# Fitting a nanobody to a Legionella DUF4286 protein

A protein surface made of strands and loops poses a mixed chemical problem. A partner must cover nonpolar side chains while replacing the hydrogen bonds that polar and charged groups give up when they leave water. In this case the surface belonged to a DUF4286 family protein from Legionella, and the binder was a nanobody of 126 residues.

Target sequence: MINQDNIIYEVNVCTHADIADEYYSWLREHTQQMLSFSGFKEVSILKEIKSDVKNLHYFTVHYYVESLHALEQYLSQHAEYMRAQALEKFSGQFTVSRRVFAVVYENRQ

Starting nanobody: EVQLQASGGGLVQAGGSLRLSCAASGRSSGFLRTAWFRQAPGKEREFVTAIALDGRTTSYTDSVKGRFTISRDNAKNTVYLEMNSLKPEDTAVYYCATDNNPEIELSPDESEYKYWGQGTQVTVSS

The predicted pose of the binder on its target:
Amino acid sequence: MINQDNIIYEVNVCTHADIADEYYSWLREHTQQMLSFSGFKEVSILKEIKSDVKNLHYFTVHYYVESLHALEQYLSQHAEYMRAQALEKFSGQFTVSRRVFAVVYENRQ
Amino acid sequence: EVQLQASGGGLVQAGGSLRLSCAASGRSSGFLRTAWFRQAPGKEREFVTAIALDGRTTSYTDSVKGRFTISRDNAKNTVYLEMNSLKPEDTAVYYCATDNNPEIELSPDESEYKYWGQGTQVTVSS
């Protein structure tokens, strides 16, 4: 049985270093827009601390989404438009992959 | 427009090694997913290997796994194919190809790659 609450929508982005600062600035604004969608509660932008691949920067975005239904509504109704924003500005300068997780355990220390 | 230059081919004895290079020029922004294909005489062109911009996501056709290694140096806009333990059946013209699709999933389908280099001949003798 799949838990339909407490969802992490993960977006992994790799950019050339030349545009990484501009991409991050844009990403800050983009993620704020994402939080306006129903059920999107929090966002973390993670940057890989140690990368041994020169001239590339790695960002991971974790969106905390309250339910799988909310994420599915975003994907069906808004994702194409939101993804087009990145393509319009940074076409050919980034690659992206996405995963969806259900949180099955958390213990904060 | 991305322009690709494939090089490094040659004649080598079975069991030998070669390193191919695929250098991108023009706009560097179109060099995202990069693949090697090969075409032997009388055969259709086939997928060999691919690498994503991240330098970590790779795919290999089964016949070359463990023998070939793809890598990239984004400072030089170049993708490399290290070919070890070469066999006569590896004889082919090798082509590099790339596209600007941001999705990291690699495709063995040649129709998805928009920019192609000229081939470089690899000949493996017995």

All structures and changes in binding came from computation, not from experiment. Residues are numbered sequentially along each chain, without an antibody numbering scheme. Each step was made from, and compared with, the parent sequence, meaning the best design up to that point.

## Step 1: I104K

The first mutation put a charged lysine in place of I104, in the binder's CDR3. The starting nanobody could not be placed reliably on the target, so the isoleucine had no known partners. Predicted binding was reduced. The variant's position was also uncertain, leaving no contacts to explain the result.

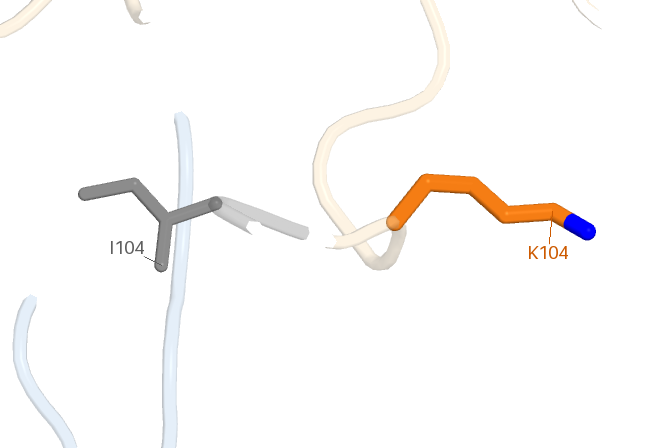
Binder mutation I104K, with the old binder laid onto the new pose, the old side chain gray and the new one orange; target residues, blue in other close-ups, are too distant to be drawn. Throughout, dashed lines are the polar contacts of just the one model drawn; the text goes by what most predictions agree on, which may be fewer bonds.

## Step 2: S29L

In CDR1, the small polar S29, also without assignable contacts, became leucine. Predicted affinity fell. The added nonpolar surface did not give the nanobody a definite orientation.

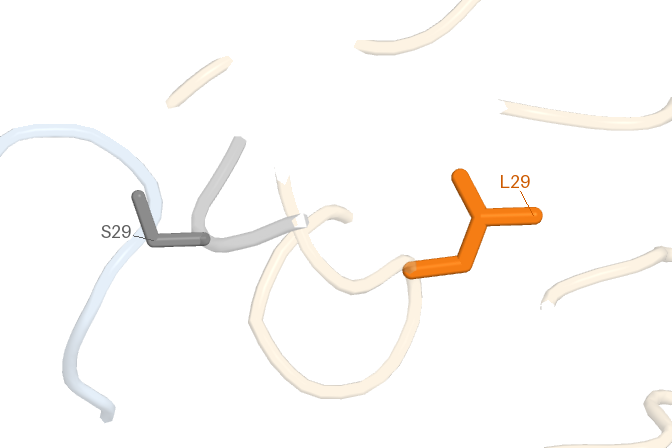
Binder mutation S29L, with the old binder laid onto the new pose and no target residue near enough to draw.

## Step 3: L53W, P102G, E103D and I104Y

This step combined L53W in CDR2 with P102G, E103D and I104Y in CDR3, all at positions with unknown partners. Together they added two aromatic side chains, freed the backbone and shortened an acid. The set reduced predicted binding. The complex remained ill defined, and no single mutation could be blamed.

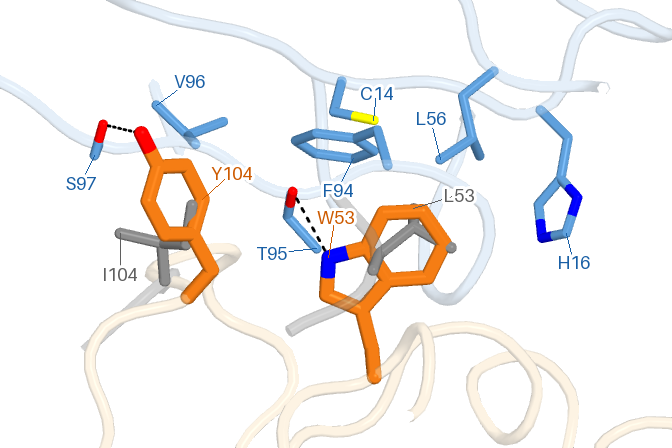
Binder mutations L53W and I104Y beside target C14, H16, L56 and F94 to S97.

## Step 4: S29Y, L53I, R56Y and I104F

All three binding loops changed at once, again with no prior contacts to go by. S29Y, R56Y and I104F introduced rings, while L53I moved a side-chain branch toward the backbone. Computed affinity fell. No dependable arrangement emerged, so the cause stayed open.

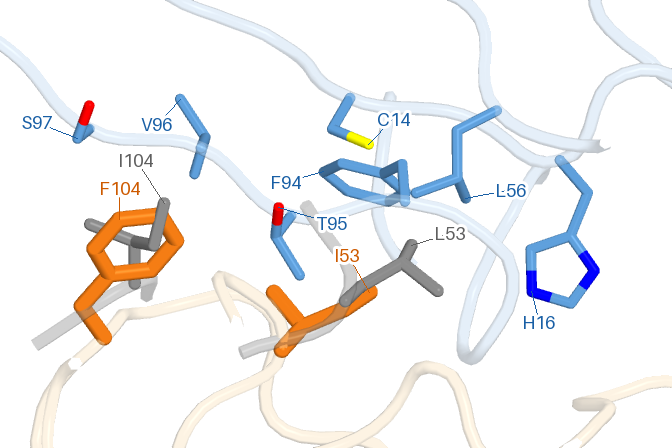
Binder mutations L53I and I104F beside target C14, H16, L56 and F94 to S97.

## Step 5: E103Y

Tyrosine replaced E103 of CDR3, an acid with no established partner. Relative to the parent sequence, predicted binding was reduced. The lost charge may have mattered, but the model was too uncertain to show how.

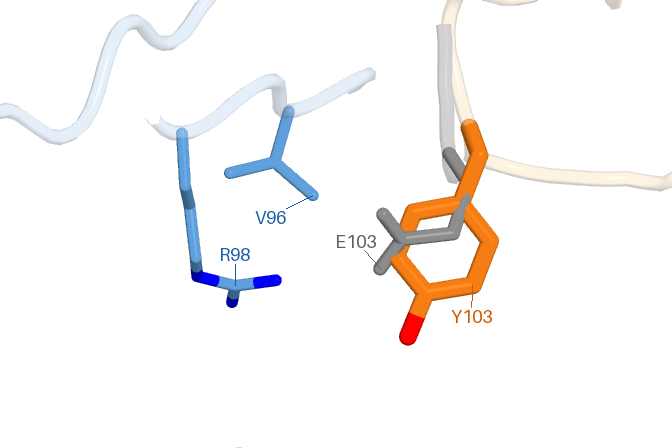
Binder mutation E103Y near target V96 and R98.

## Step 6: L32D, L53M, R56K and I104Y

L32D put an acid in CDR1, L53M and R56K made conservative exchanges in CDR2, and I104Y added a ring to CDR3. What the original residues touched was unknown. Predicted affinity fell, and the variant found no settled position from which to interpret the loss.

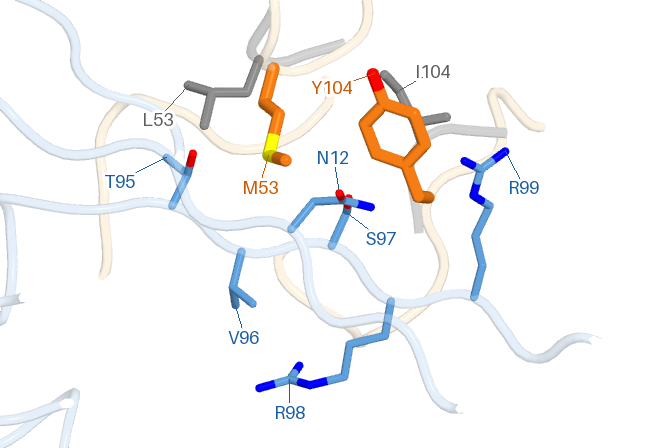
Binder mutations L53M and I104Y, with the old binder laid onto the new pose, near target N12 and T95 to R99.

## Step 7: P102G

P102 of CDR3, whose contacts were undefined, was changed to glycine alone. This reduced modelled binding. Placement stayed unreliable, although a more flexible loop could plausibly cost more to order against a target.

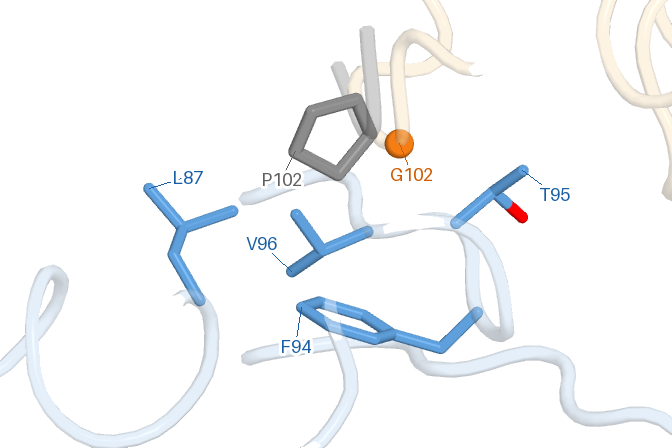
Binder mutation P102G near target L87, F94, T95 and V96.

## Step 8: P102I

The same proline next became isoleucine, a bulkier nonpolar residue. Predicted affinity fell, again without trustworthy contacts. Since neither a small nor a large replacement helped, proline's restraint of the backbone may have been useful.

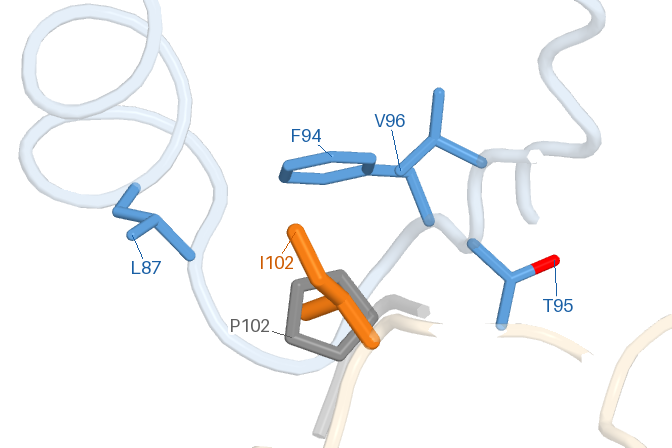
Binder mutation P102I near target L87, F94, T95 and V96.

## Step 9: G55V

G55 in CDR2, which had no side chain and no assignable contacts, became valine. Predicted binding was greatly improved, and G55V was carried forward.

The nanobody now took up a defined position, with V55 resting against target V53 and L56. Aliphatic side chains can shield one another from water without needing hydrogen-bond partners. This small hydrophobic cluster probably helped anchor CDR2, though valine may also have narrowed the loop's range of shapes.

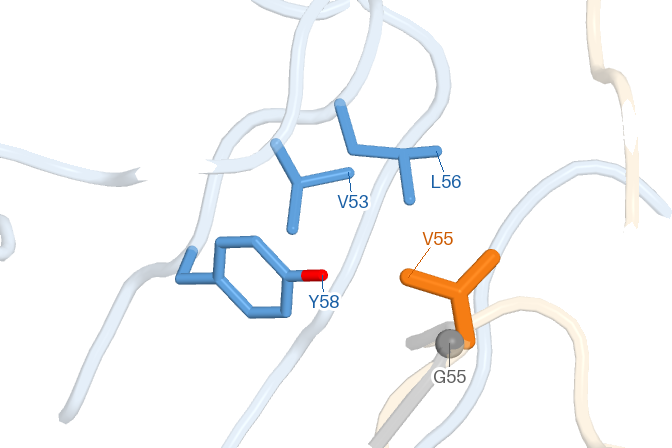
Binder mutation G55V with target V53, L56 and Y58.

## Step 10: S29Y, I104L, E105D and P108G

S29Y in CDR1 was combined with I104L, E105D and P108G in CDR3. In the parent sequence, S29 touched target G92, while I104 lay against target T95 and S97 and shared a backbone hydrogen bond with target V96. Neither E105 nor P108 contacted the target consistently. Predicted affinity rose, and all four mutations were kept.

Y29 reached target H16, D18 and Q93, forming a hydrogen bond to D18. L104 preserved the isoleucine's interactions and added packing against target V96, while D105 and G108 made no lasting contact. The tyrosine's reach or the leucine's shape could account for the gain, but neither mutation was tested alone, and indirect effects of the other two could not be excluded.

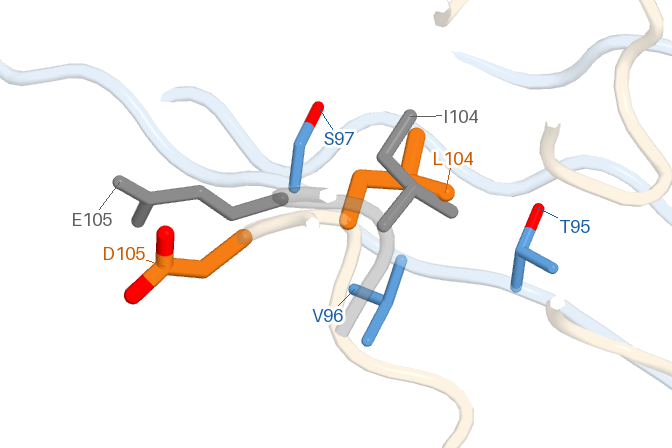
Binder mutations I104L and E105D with target T95, V96 and S97.

## Step 11: R56H

R56 in CDR2 formed a salt bridge with target E48 and leaned against target Y58. When histidine took its place, predicted affinity fell sharply.

H56 still touched Y58, but the salt bridge was gone, and binder Y29 lost its packing and hydrogen bond with target D18. Histidine is shorter than arginine and mostly uncharged at neutral pH, which probably made it a poor partner for the glutamate.

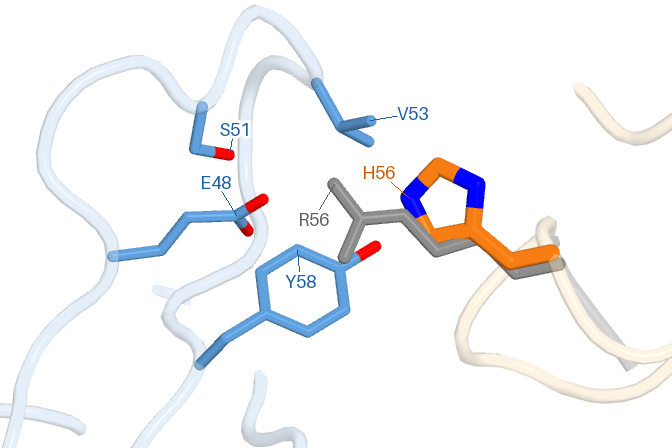
Binder mutation R56H with target E48, S51, V53 and Y58.

## Step 12: G30H

Histidine was next placed in CDR1 at G30, whose backbone was hydrogen-bonded to that of target G92. Predicted binding was reduced.

H30 met target H16 but lacked the backbone bond, and neighbouring Y29 lost its contacts with target H16 and D18. Glycine can adopt backbone angles that other residues resist, so adding a side chain may have reshaped the loop and displaced the tyrosine.

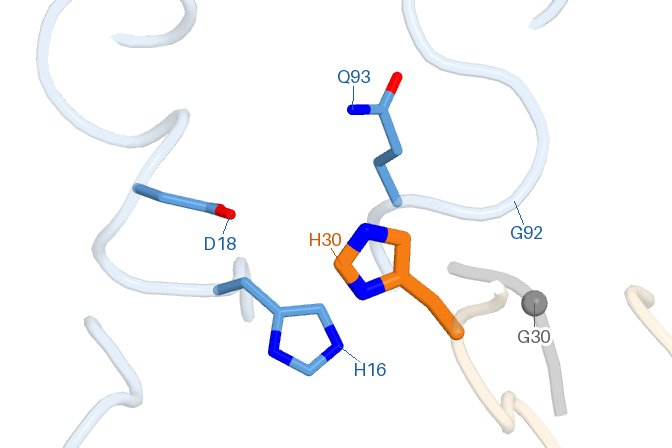
Binder mutation G30H with target H16, D18, G92 and Q93.

## Step 13: L32V

L32 in CDR1, which touched target G92, F94 and T95, was shortened to valine. Computed affinity rose, and L32V joined the parent sequence.

V32 retained only the G92 contact, but binder P102 gained packing against target V96. The smaller side chain may have let CDR3 settle closer to the target strand. A residue's own contacts were thus an incomplete guide to its effect.

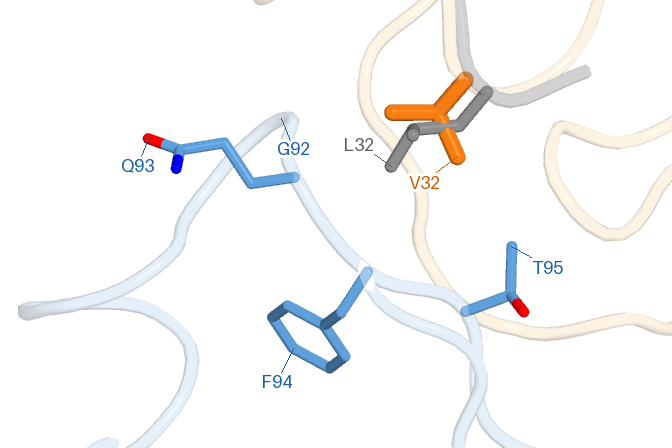
Binder mutation L32V with target G92, Q93, F94 and T95.

## Step 14: R56G

Binder R56, paired with target E48 and resting on target Y58, was changed to glycine. Predicted binding was greatly reduced. The nanobody could no longer be positioned with confidence, which suggested that the arginine helped hold the whole arrangement, although a looser CDR2 may also have contributed.

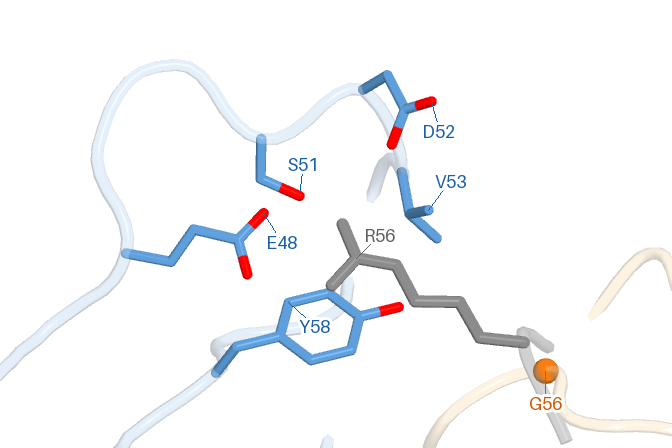
Binder mutation R56G, with the variant laid onto the earlier design's pose, near target E48, S51, D52, V53 and Y58.

## Step 15: L53I

L53 in CDR2 sat among target H16, L56, Q93, F94 and T95. On its exchange for isoleucine, predicted affinity fell steeply.

I53 touched only T95. The two side chains are isomers of similar hydrophobicity, so shape was the likely cause. Leucine branches one carbon farther from the backbone and apparently spread across this patch in a way that isoleucine could not.

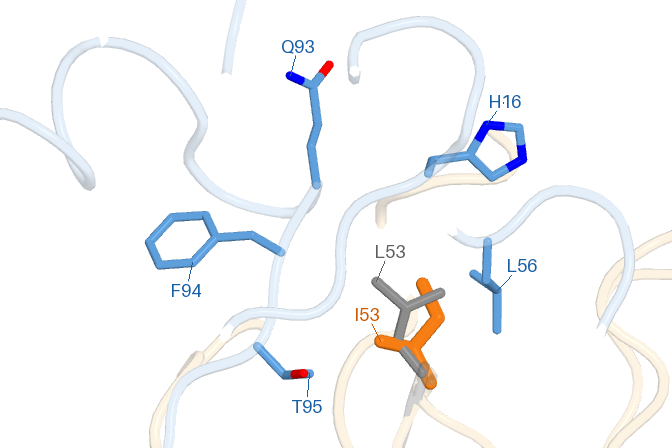
Binder mutation L53I with target H16, L56, Q93, F94 and T95.

## Step 16: R56K

Lysine replaced binder R56, presenting a different cationic group where arginine had engaged target E48 and Y58. Predicted binding was reduced, though less than with histidine or glycine.

K56 kept the Y58 contact but made no salt bridge. Positive charge alone seemed insufficient, and pairing with E48 probably depended on arginine's reach and its flat guanidinium group, which offers several hydrogen-bond donors.

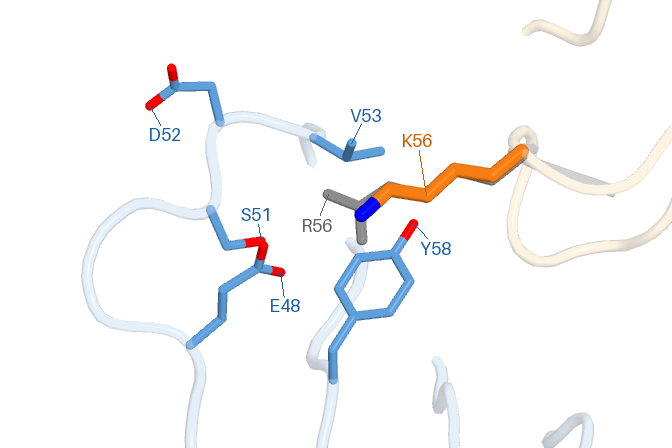
Binder mutation R56K with target E48, S51, D52, V53 and Y58.

## The resulting design

The best design was the one reached in step 13, carrying S29Y, L32V, G55V, I104L, E105D and P108G. Its predicted binding was greatly improved over the start, and its interface was modelled with confidence.

Final nanobody: EVQLQASGGGLVQAGGSLRLSCAASGRSYGFVRTAWFRQAPGKEREFVTAIALDVRTTSYTDSVKGRFTISRDNAKNTVYLEMNSLKPEDTAVYYCATDNNPELDLSGDESEYKYWGQGTQVTVSS

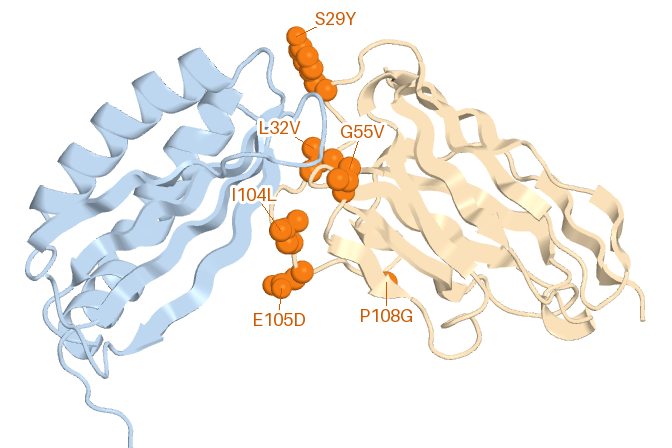
The whole final complex, with the target pale blue, the binder pale orange and the side chains that differ from the start shown as orange spheres.

## What the target asked of a binder

The predictions pointed most strongly to CDR2. They favored leucine at binder position 53 for the patch around target H16, L56 and F94, a compact nonpolar valine at 55 against target V53 and L56, and arginine at 56 for target E48 and Y58. Binder D54, never varied, touched target C14 and made a hydrogen bond involving backbone with target Y58.

In the favored CDR3, P102 and L104 both formed backbone hydrogen bonds with target V96. Both also packed against it, with P102 extending to target L87 and F94, and L104 to target T95 and S97. Between them, binder E103 formed a salt bridge with target R98. Replacements at 102 and 103, and lysine at 104, were disfavored, although they were tested only before the complex was well defined.

In CDR1, the predictions favored glycine at 30 and valine over leucine at 32. Support for Y29 was weaker, since it arrived with other mutations and touched only target Q93 in the final model.

The clearest changes to avoid were isoleucine at binder position 53, the loss of arginine at 56, even to lysine, and a bulky histidine at 30. At this site, predicted affinity appeared to depend on the shape and reach of a side chain as well as on its chemical class.